Q: The target is an archaeal glutaredoxin-like protein of the YruB family.

Target sequence: MTKEHKVSLYRTRSCIWCHKTAELFKEKGIKFKEVWVDQDHKAAQEMIKKSGQMGVPVIEIDGQIIVGYDVEAFKKLLKFN

Starting minibinder: NFLSKRVIRKALKLYEKIKGKLRRDRQYFFMVYDDGYVYFFIFYLDENGNVVLAAVVRQKVEKQN

Predicted starting complex, target first:
Amino acid sequence: MTKEHKVSLYRTRSCIWCHKTAELFKEKGIKFKEVWVDQDHKAAQEMIKKSGQMGVPVIEIDGQIIVGYDVEAFKKLLKFN
Amino acid sequence: NFLSKRVIRKALKLYEKIKGKLRRDRQYFFMVYDDGYVYFFIFYLDENGNVVLAAVVRQKVEKQN
Repeated sequence: MTKEHKVSLYRTRSCIWCHKTAELFKEKGIKFKEVWVDQDHKAAQEMIKKSGQMGVPVIEIDGQIIVGYDVEAFKKLLKFN
Repeated sequence: NFLSKRVIRKALKLYEKIKGKLRRDRQYFFMVYDDGYVYFFIFYLDENGNVVLAAVVRQKVEKQN
């Protein structure tokens, strides 16, 4: 079971699916950094550049970009059930 | 509120580019830059596929330069 990943969650304060993602990661003991794109237009530009689109959540796991609340992708990359 | 017709027109042009590509399991935003401010237009699709404007927030875009 791999325990150490570099995880970033790009989100806004009002995003329900971003909240669900954050709660799932907390429940599973996944350490992650929250990037508040509605508070920092440069961070928003970076997210758009990396993901090719303007929707949140966007999750970066060890350099891989996942767009949206994709639990199956999270399970595969972060190795949890 | 503080939205000029110019800002609204810019926002509508951006929305037209993506309105056919929206998904219900995400929240969207786009940024309109105007007169030293950035306006975040935050929206999502409701259960019936209608676009709901959740918020418009304004930040001053300032680097002293």

A: All structures and effects on binding described here are computed, not measured.

Q: Which direction does binding move with glutamine in place of the binder's Arg26?

A: Downward, by prediction. This loop arginine rests against the target's Val67, whereas the shorter glutamine loses that contact and only grazes Val56. The starting design stays.

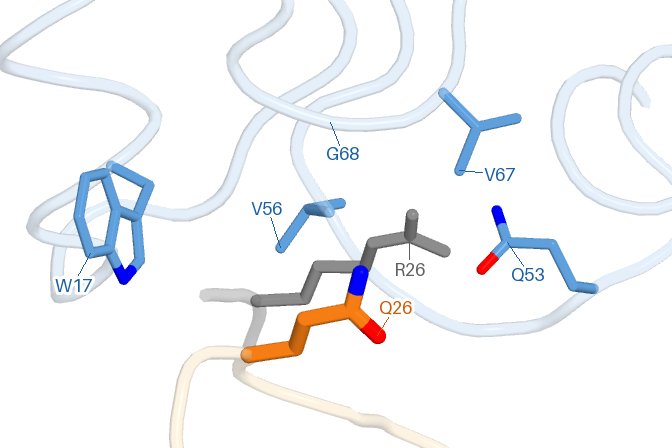
Glutamine (orange) in place of Arg26 (gray), with target residues including Val56 and Val67 in blue. These views use one predicted model apiece and draw its polar contacts as dashes; the discussion ignores those that don't recur across predictions.

Q: Would isoleucine in place of the binder's Gln27 change binding?

A: Yes, it is predicted to be far weaker. From the loop, glutamine hydrogen-bonds to the target's Thr12 and Ser14, touches Cys15 and pairs backbones with Val56. The variant cannot be placed reliably, perhaps because isoleucine's side chain forms no hydrogen bonds. Gln27 stays.

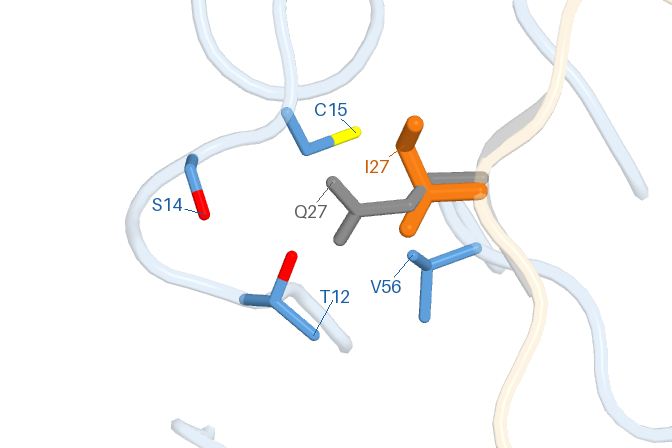
Isoleucine in place of Gln27, with target Thr12, Ser14, Cys15 and Val56.

Q: Rate isoleucine in place of the binder's Phe29 as positive, negative or null for affinity.

A: Positive, as modelled, making this the best design so far. On the first strand, isoleucine keeps the contact with target Val37 and the backbone hydrogen bond to Met54, trading Ala44, Met47 and Ile48 for Thr12. The binder's Phe40 and Ile42 also reach target Asp40 and Asp38, respectively, so the smaller side chain may let the sheet settle closer.

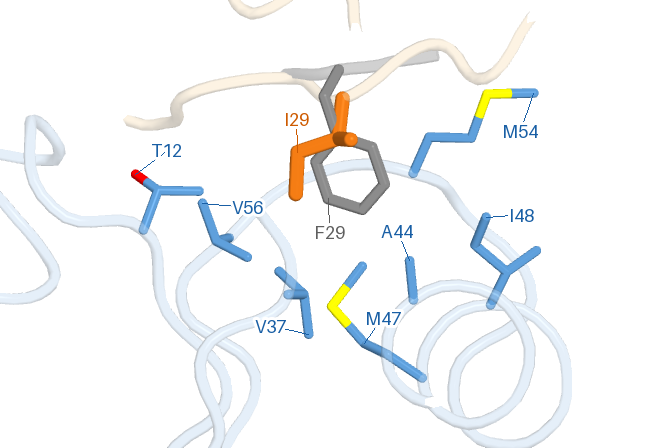
Isoleucine in place of Phe29, with target residues including Thr12, Val37 and Met54.

Q: Does isoleucine in place of Phe30 make this a better or a worse binder?

A: A better one, by prediction, and it carries forward. This first-strand position largely gives up its contact with target Met54, while the binder's Ile18 meets that methionine and its Tyr33 leans against target His41. Removing the ring may help those residues fit.

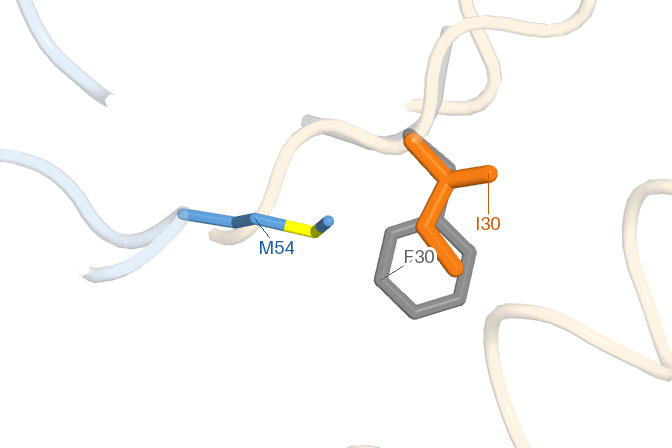
Isoleucine in place of Phe30, with target Met54.

Q: How would binding shift if the binder took on aspartate in place of Gln27?

A: It is expected to weaken, so glutamine remains. Aspartate keeps the contact with target Cys15 and the backbone bond to Val56, but loses the hydrogen bonds to Thr12 and Ser14. Being shorter and lacking an amide donor probably makes it a poor stand-in.

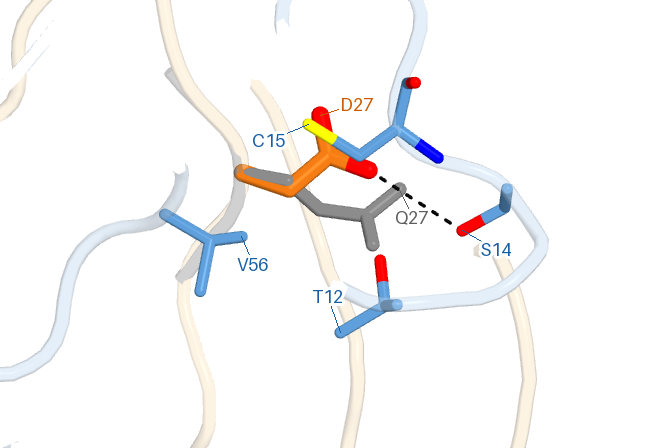
Aspartate in place of Gln27, with target Thr12, Ser14, Cys15 and Val56.

Q: Which way does binding move with serine in place of the binder's Asp25?

A: Sharply downward in the prediction, so Asp25 stays. Both loop residues lie against the target's Trp17, and the contacts leave the drop unexplained.

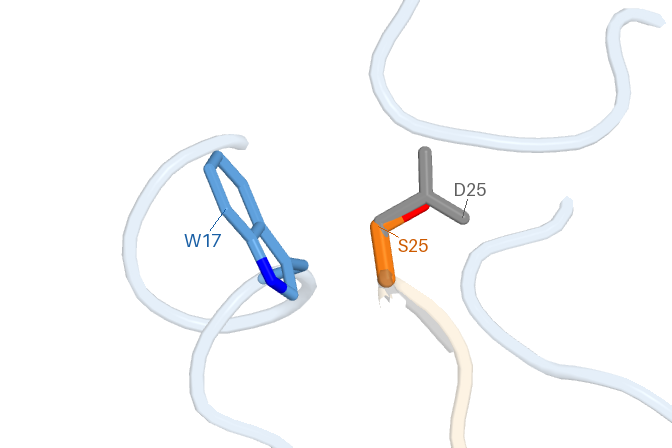
Serine in place of Asp25, with target Trp17.

Q: Would a binder with arginine in place of Phe40 bind differently from the best design so far?

A: Yes, far more weakly, as computed. The second-strand ring spans the target's Asp38, Asp40 and His41, while arginine keeps only His41. The binder's Tyr33 also loses hold of that histidine, though its Gln59 gains contact there. Despite the acidic neighbours, ring packing seems more useful than positive charge, and Phe40 stays.

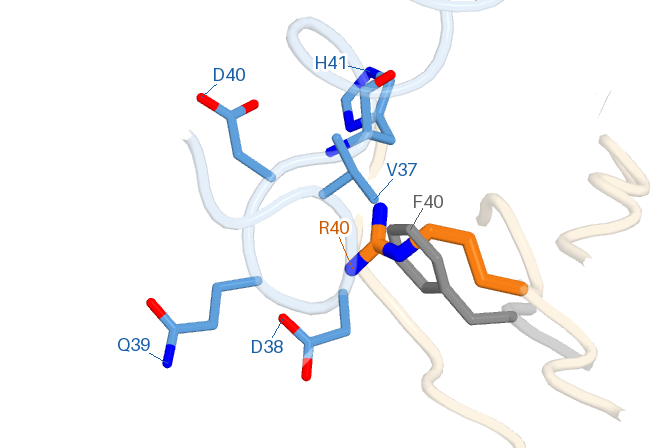
Arginine in place of Phe40, with target residues including Asp38, Asp40 and His41.

Q: Is leucine in place of the binder's Tyr28 positive, negative or null for affinity?

A: Strongly negative, by prediction, so tyrosine remains. Its ring, on the first strand, covers the target's Met54 and Gly55, which leucine only brushes. Glycine leaves backbone exposed, a surface that may suit a flat ring. The binder's Arg26 and Met31 also lose touch with target Val67 and Gln45, respectively.

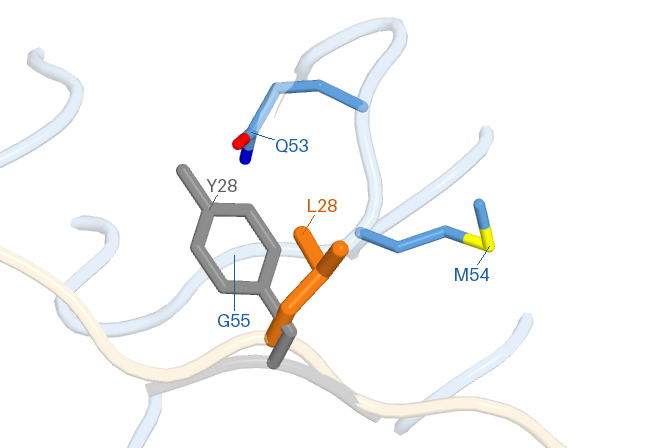
Leucine in place of Tyr28, with target Gln53, Met54 and Gly55.

Q: Does alanine in place of Ile29 give a better or a worse binder?

A: A far worse one, as modelled, with no dependable bound arrangement. A lone methyl group is probably too small to fill isoleucine's space against target Thr12 and Val37. Ile29 stays.

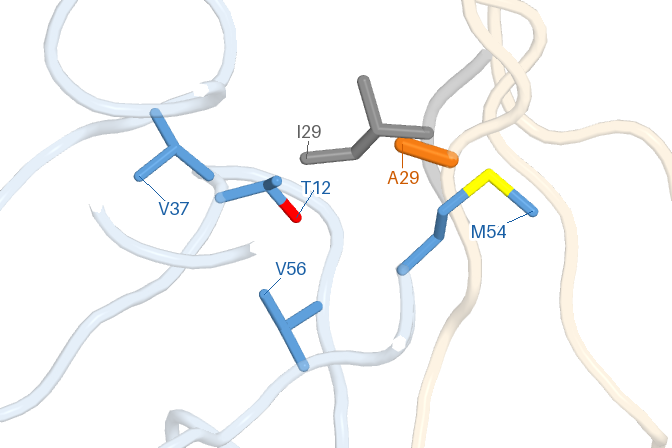
Alanine in place of Ile29, with target Thr12, Val37, Met54 and Val56.

Q: How would binding shift with lysine in place of the binder's Arg26?

A: It is predicted to weaken greatly, so arginine remains. Lysine keeps the charge and the contact with target Val67, adding Val56, Gly68 and a hydrogen bond to Gln53. However, the binder's Ile18 and Tyr28 both come away from target Met54, which may outweigh those gains.

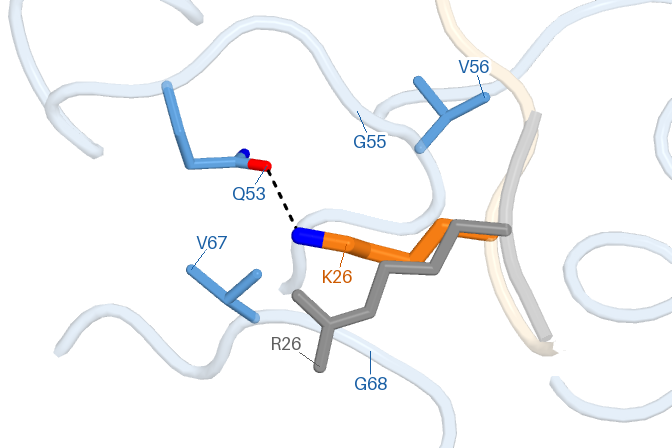
Lysine in place of Arg26, with target residues including Gln53, Val56 and Val67.

Q: Which direction does binding move with phenylalanine in place of that same Arg26?

A: Nowhere; predicted binding stays about flat, and arginine is kept. The ring touches target Gly55, Val56 and Gly68 as well as Val67, without evident benefit. Arginine and phenylalanine both end in a broad, flat group, which may be what lysine and the smaller glutamine lack.

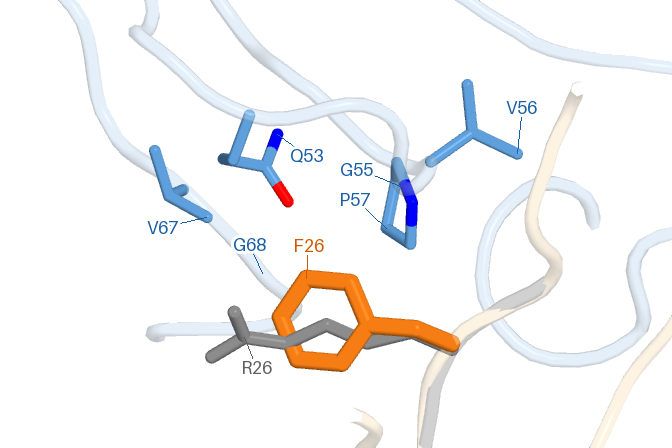
Phenylalanine in place of Arg26, with target residues including Gly55, Val56, Val67 and Gly68.

Q: Would leucine in place of the binder's Ile29 make any difference?

A: Essentially none is predicted, so isoleucine stays. Leucine loses target Thr12 but keeps Val37 and the backbone bond to Met54. A medium-sized hydrophobic side chain seems to matter more than where it branches.

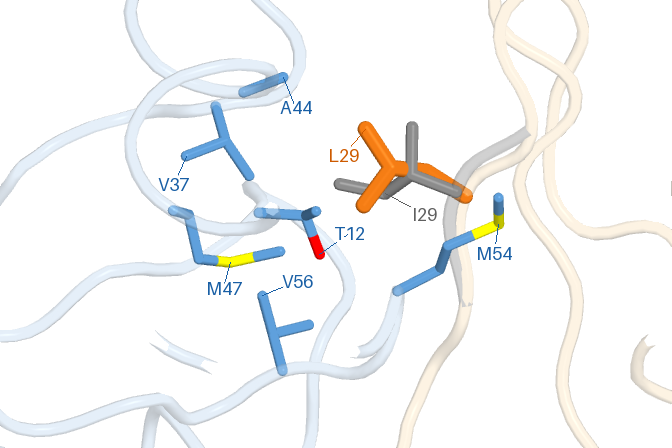
Leucine in place of Ile29, with target residues including Thr12, Val37 and Met54.

Q: Rate leucine in place of the binder's Met31 as positive, negative or null.

A: Positive for computed affinity, and the substitution joins the best design so far. Both first-strand residues sit against His41, Ala44 and Gln45 on a target helix, so the contacts alone do not explain the gain. Leucine is less flexible and may lose less freedom on binding.

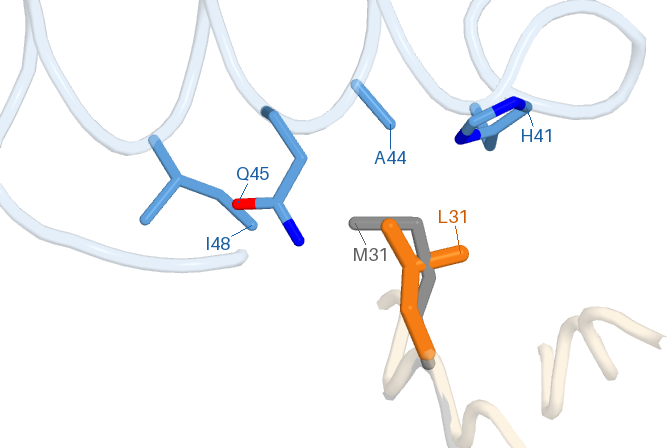
Leucine in place of Met31, with target His41, Ala44, Gln45 and Ile48.

Q: Does valine in place of Ile42 make the binder better or worse?

A: Neither; it stays comparable in the prediction, and Ile42 is kept. This second-strand isoleucine touches target Asp38, while the shorter valine only skims Asp38 and Ser14, suggesting that the contact contributes little.

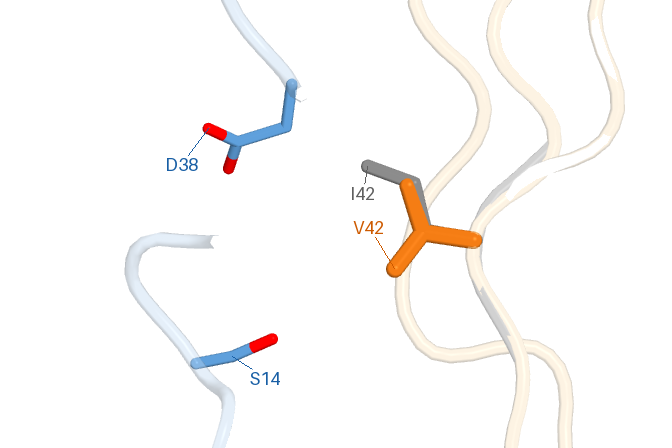
Valine in place of Ile42, with target Ser14 and Asp38.

Q: How would binding shift if the binder took on serine in place of Ile29?

A: It is expected to weaken greatly, and this trial yields no trustworthy placement. Small and polar, serine probably cannot replace isoleucine's packing against target Thr12 and Val37, echoing the alanine result. Ile29 stays.

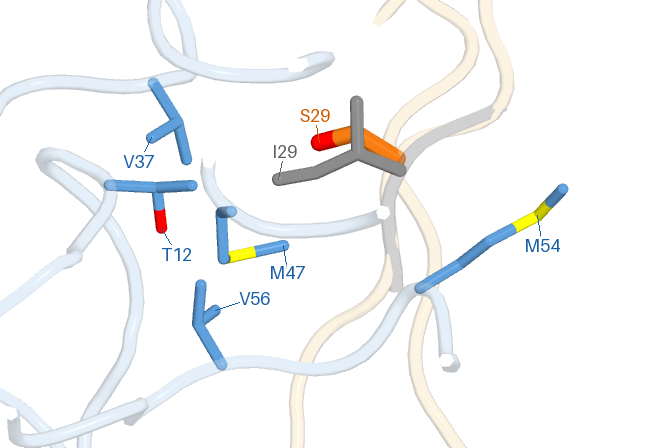
Serine in place of Ile29, laid onto the earlier design's pose, with target residues including Thr12 and Val37.

Q: Which way does binding move with methionine in place of the binder's Arg24?

A: It stays about level, as modelled, and arginine remains. Either loop residue makes only glancing contact with target Trp17, so the position appears peripheral.

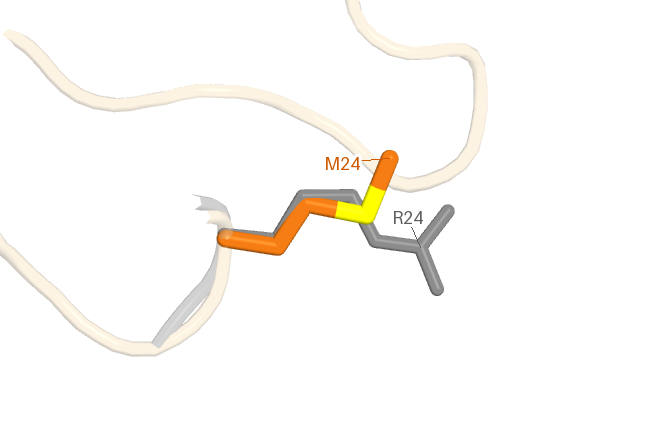
Methionine in place of Arg24, with no target residue close enough to draw.

Q: Would glutamate in place of the binder's Leu31 change binding?

A: Yes, it is predicted to be far weaker, with no reliable bound structure. Leucine offers a nonpolar surface to the target's His41, Ala44 and Gln45, and burying a charge there is probably costly. Leu31 stays.

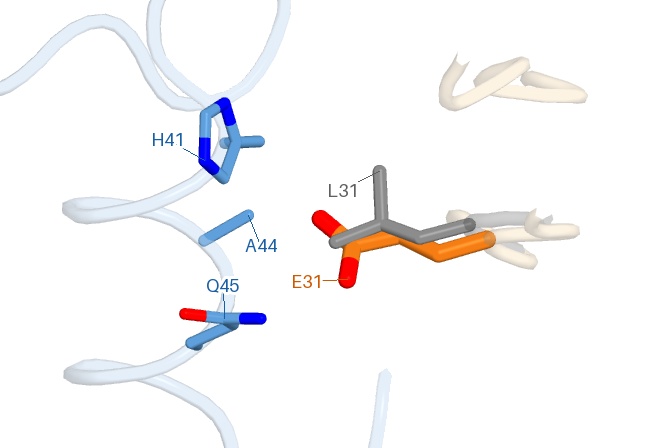
Glutamate in place of Leu31, with target His41, Ala44 and Gln45.

Q: Is threonine in place of the binder's Val38 positive, negative or null for affinity?

A: Negative, by prediction, so valine remains. Both touch target His41 from the second strand, but with threonine the binder's Leu31 loses that histidine, and its Ile18 and Tyr28 lose target Met54. Swapping a methyl for a hydroxyl may disturb how the whole binder sits.

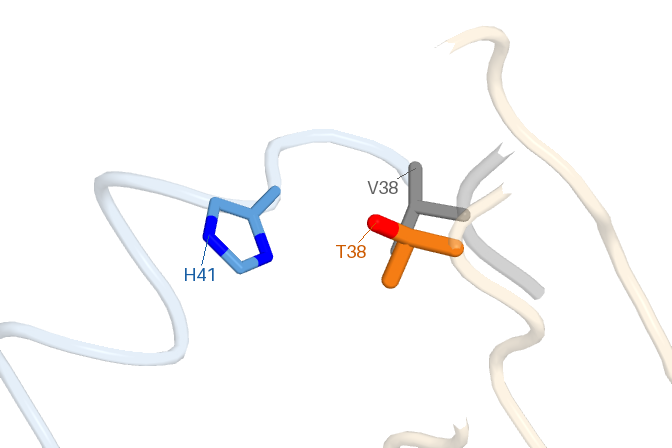
Threonine in place of Val38, with target His41.

Q: Which design is best overall?

A: The one with isoleucine in place of both Phe29 and Phe30, and leucine in place of Met31. It is predicted to bind far better than the start, with a confidently modelled interface.

Final sequence: NFLSKRVIRKALKLYEKIKGKLRRDRQYIILVYDDGYVYFFIFYLDENGNVVLAAVVRQKVEKQN

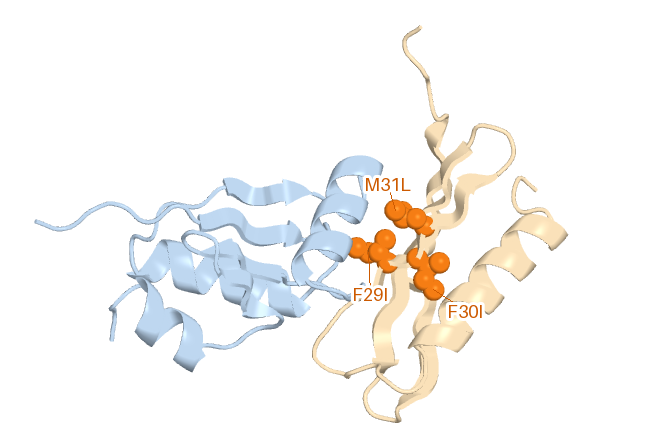
The final complex, with the target pale blue, the binder pale orange and the changed side chains as orange spheres.

Q: What does this target want from a binder?

A: The predictions favor a loop and strand anchored by backbone hydrogen bonds from binder positions 27 and 29 to target Val56 and Met54, with Gln27 also bonding to target Thr12 and Ser14. Along that strand they favor medium-sized aliphatic side chains: isoleucine or leucine at 29 against target Val37, isoleucine at 30, and leucine at 31 against the target helix.

They also favor keeping the binder's rings, Tyr28 over target Met54 and Gly55, and Phe40 over target Asp38, Asp40 and His41, along with its Asp25, its nonpolar Val38, and arginine or phenylalanine at 26. Binder Tyr33 hydrogen-bonds to target His41 and Gln45, though no trial tests it, while positions 24 and 42 tolerate the substitutions tried.

In the binder, the predictions argue against serine at 25, glutamine or lysine at 26, isoleucine or aspartate at 27, leucine at 28, very small residues at 29, glutamate at 31, threonine at 38 and arginine at 40.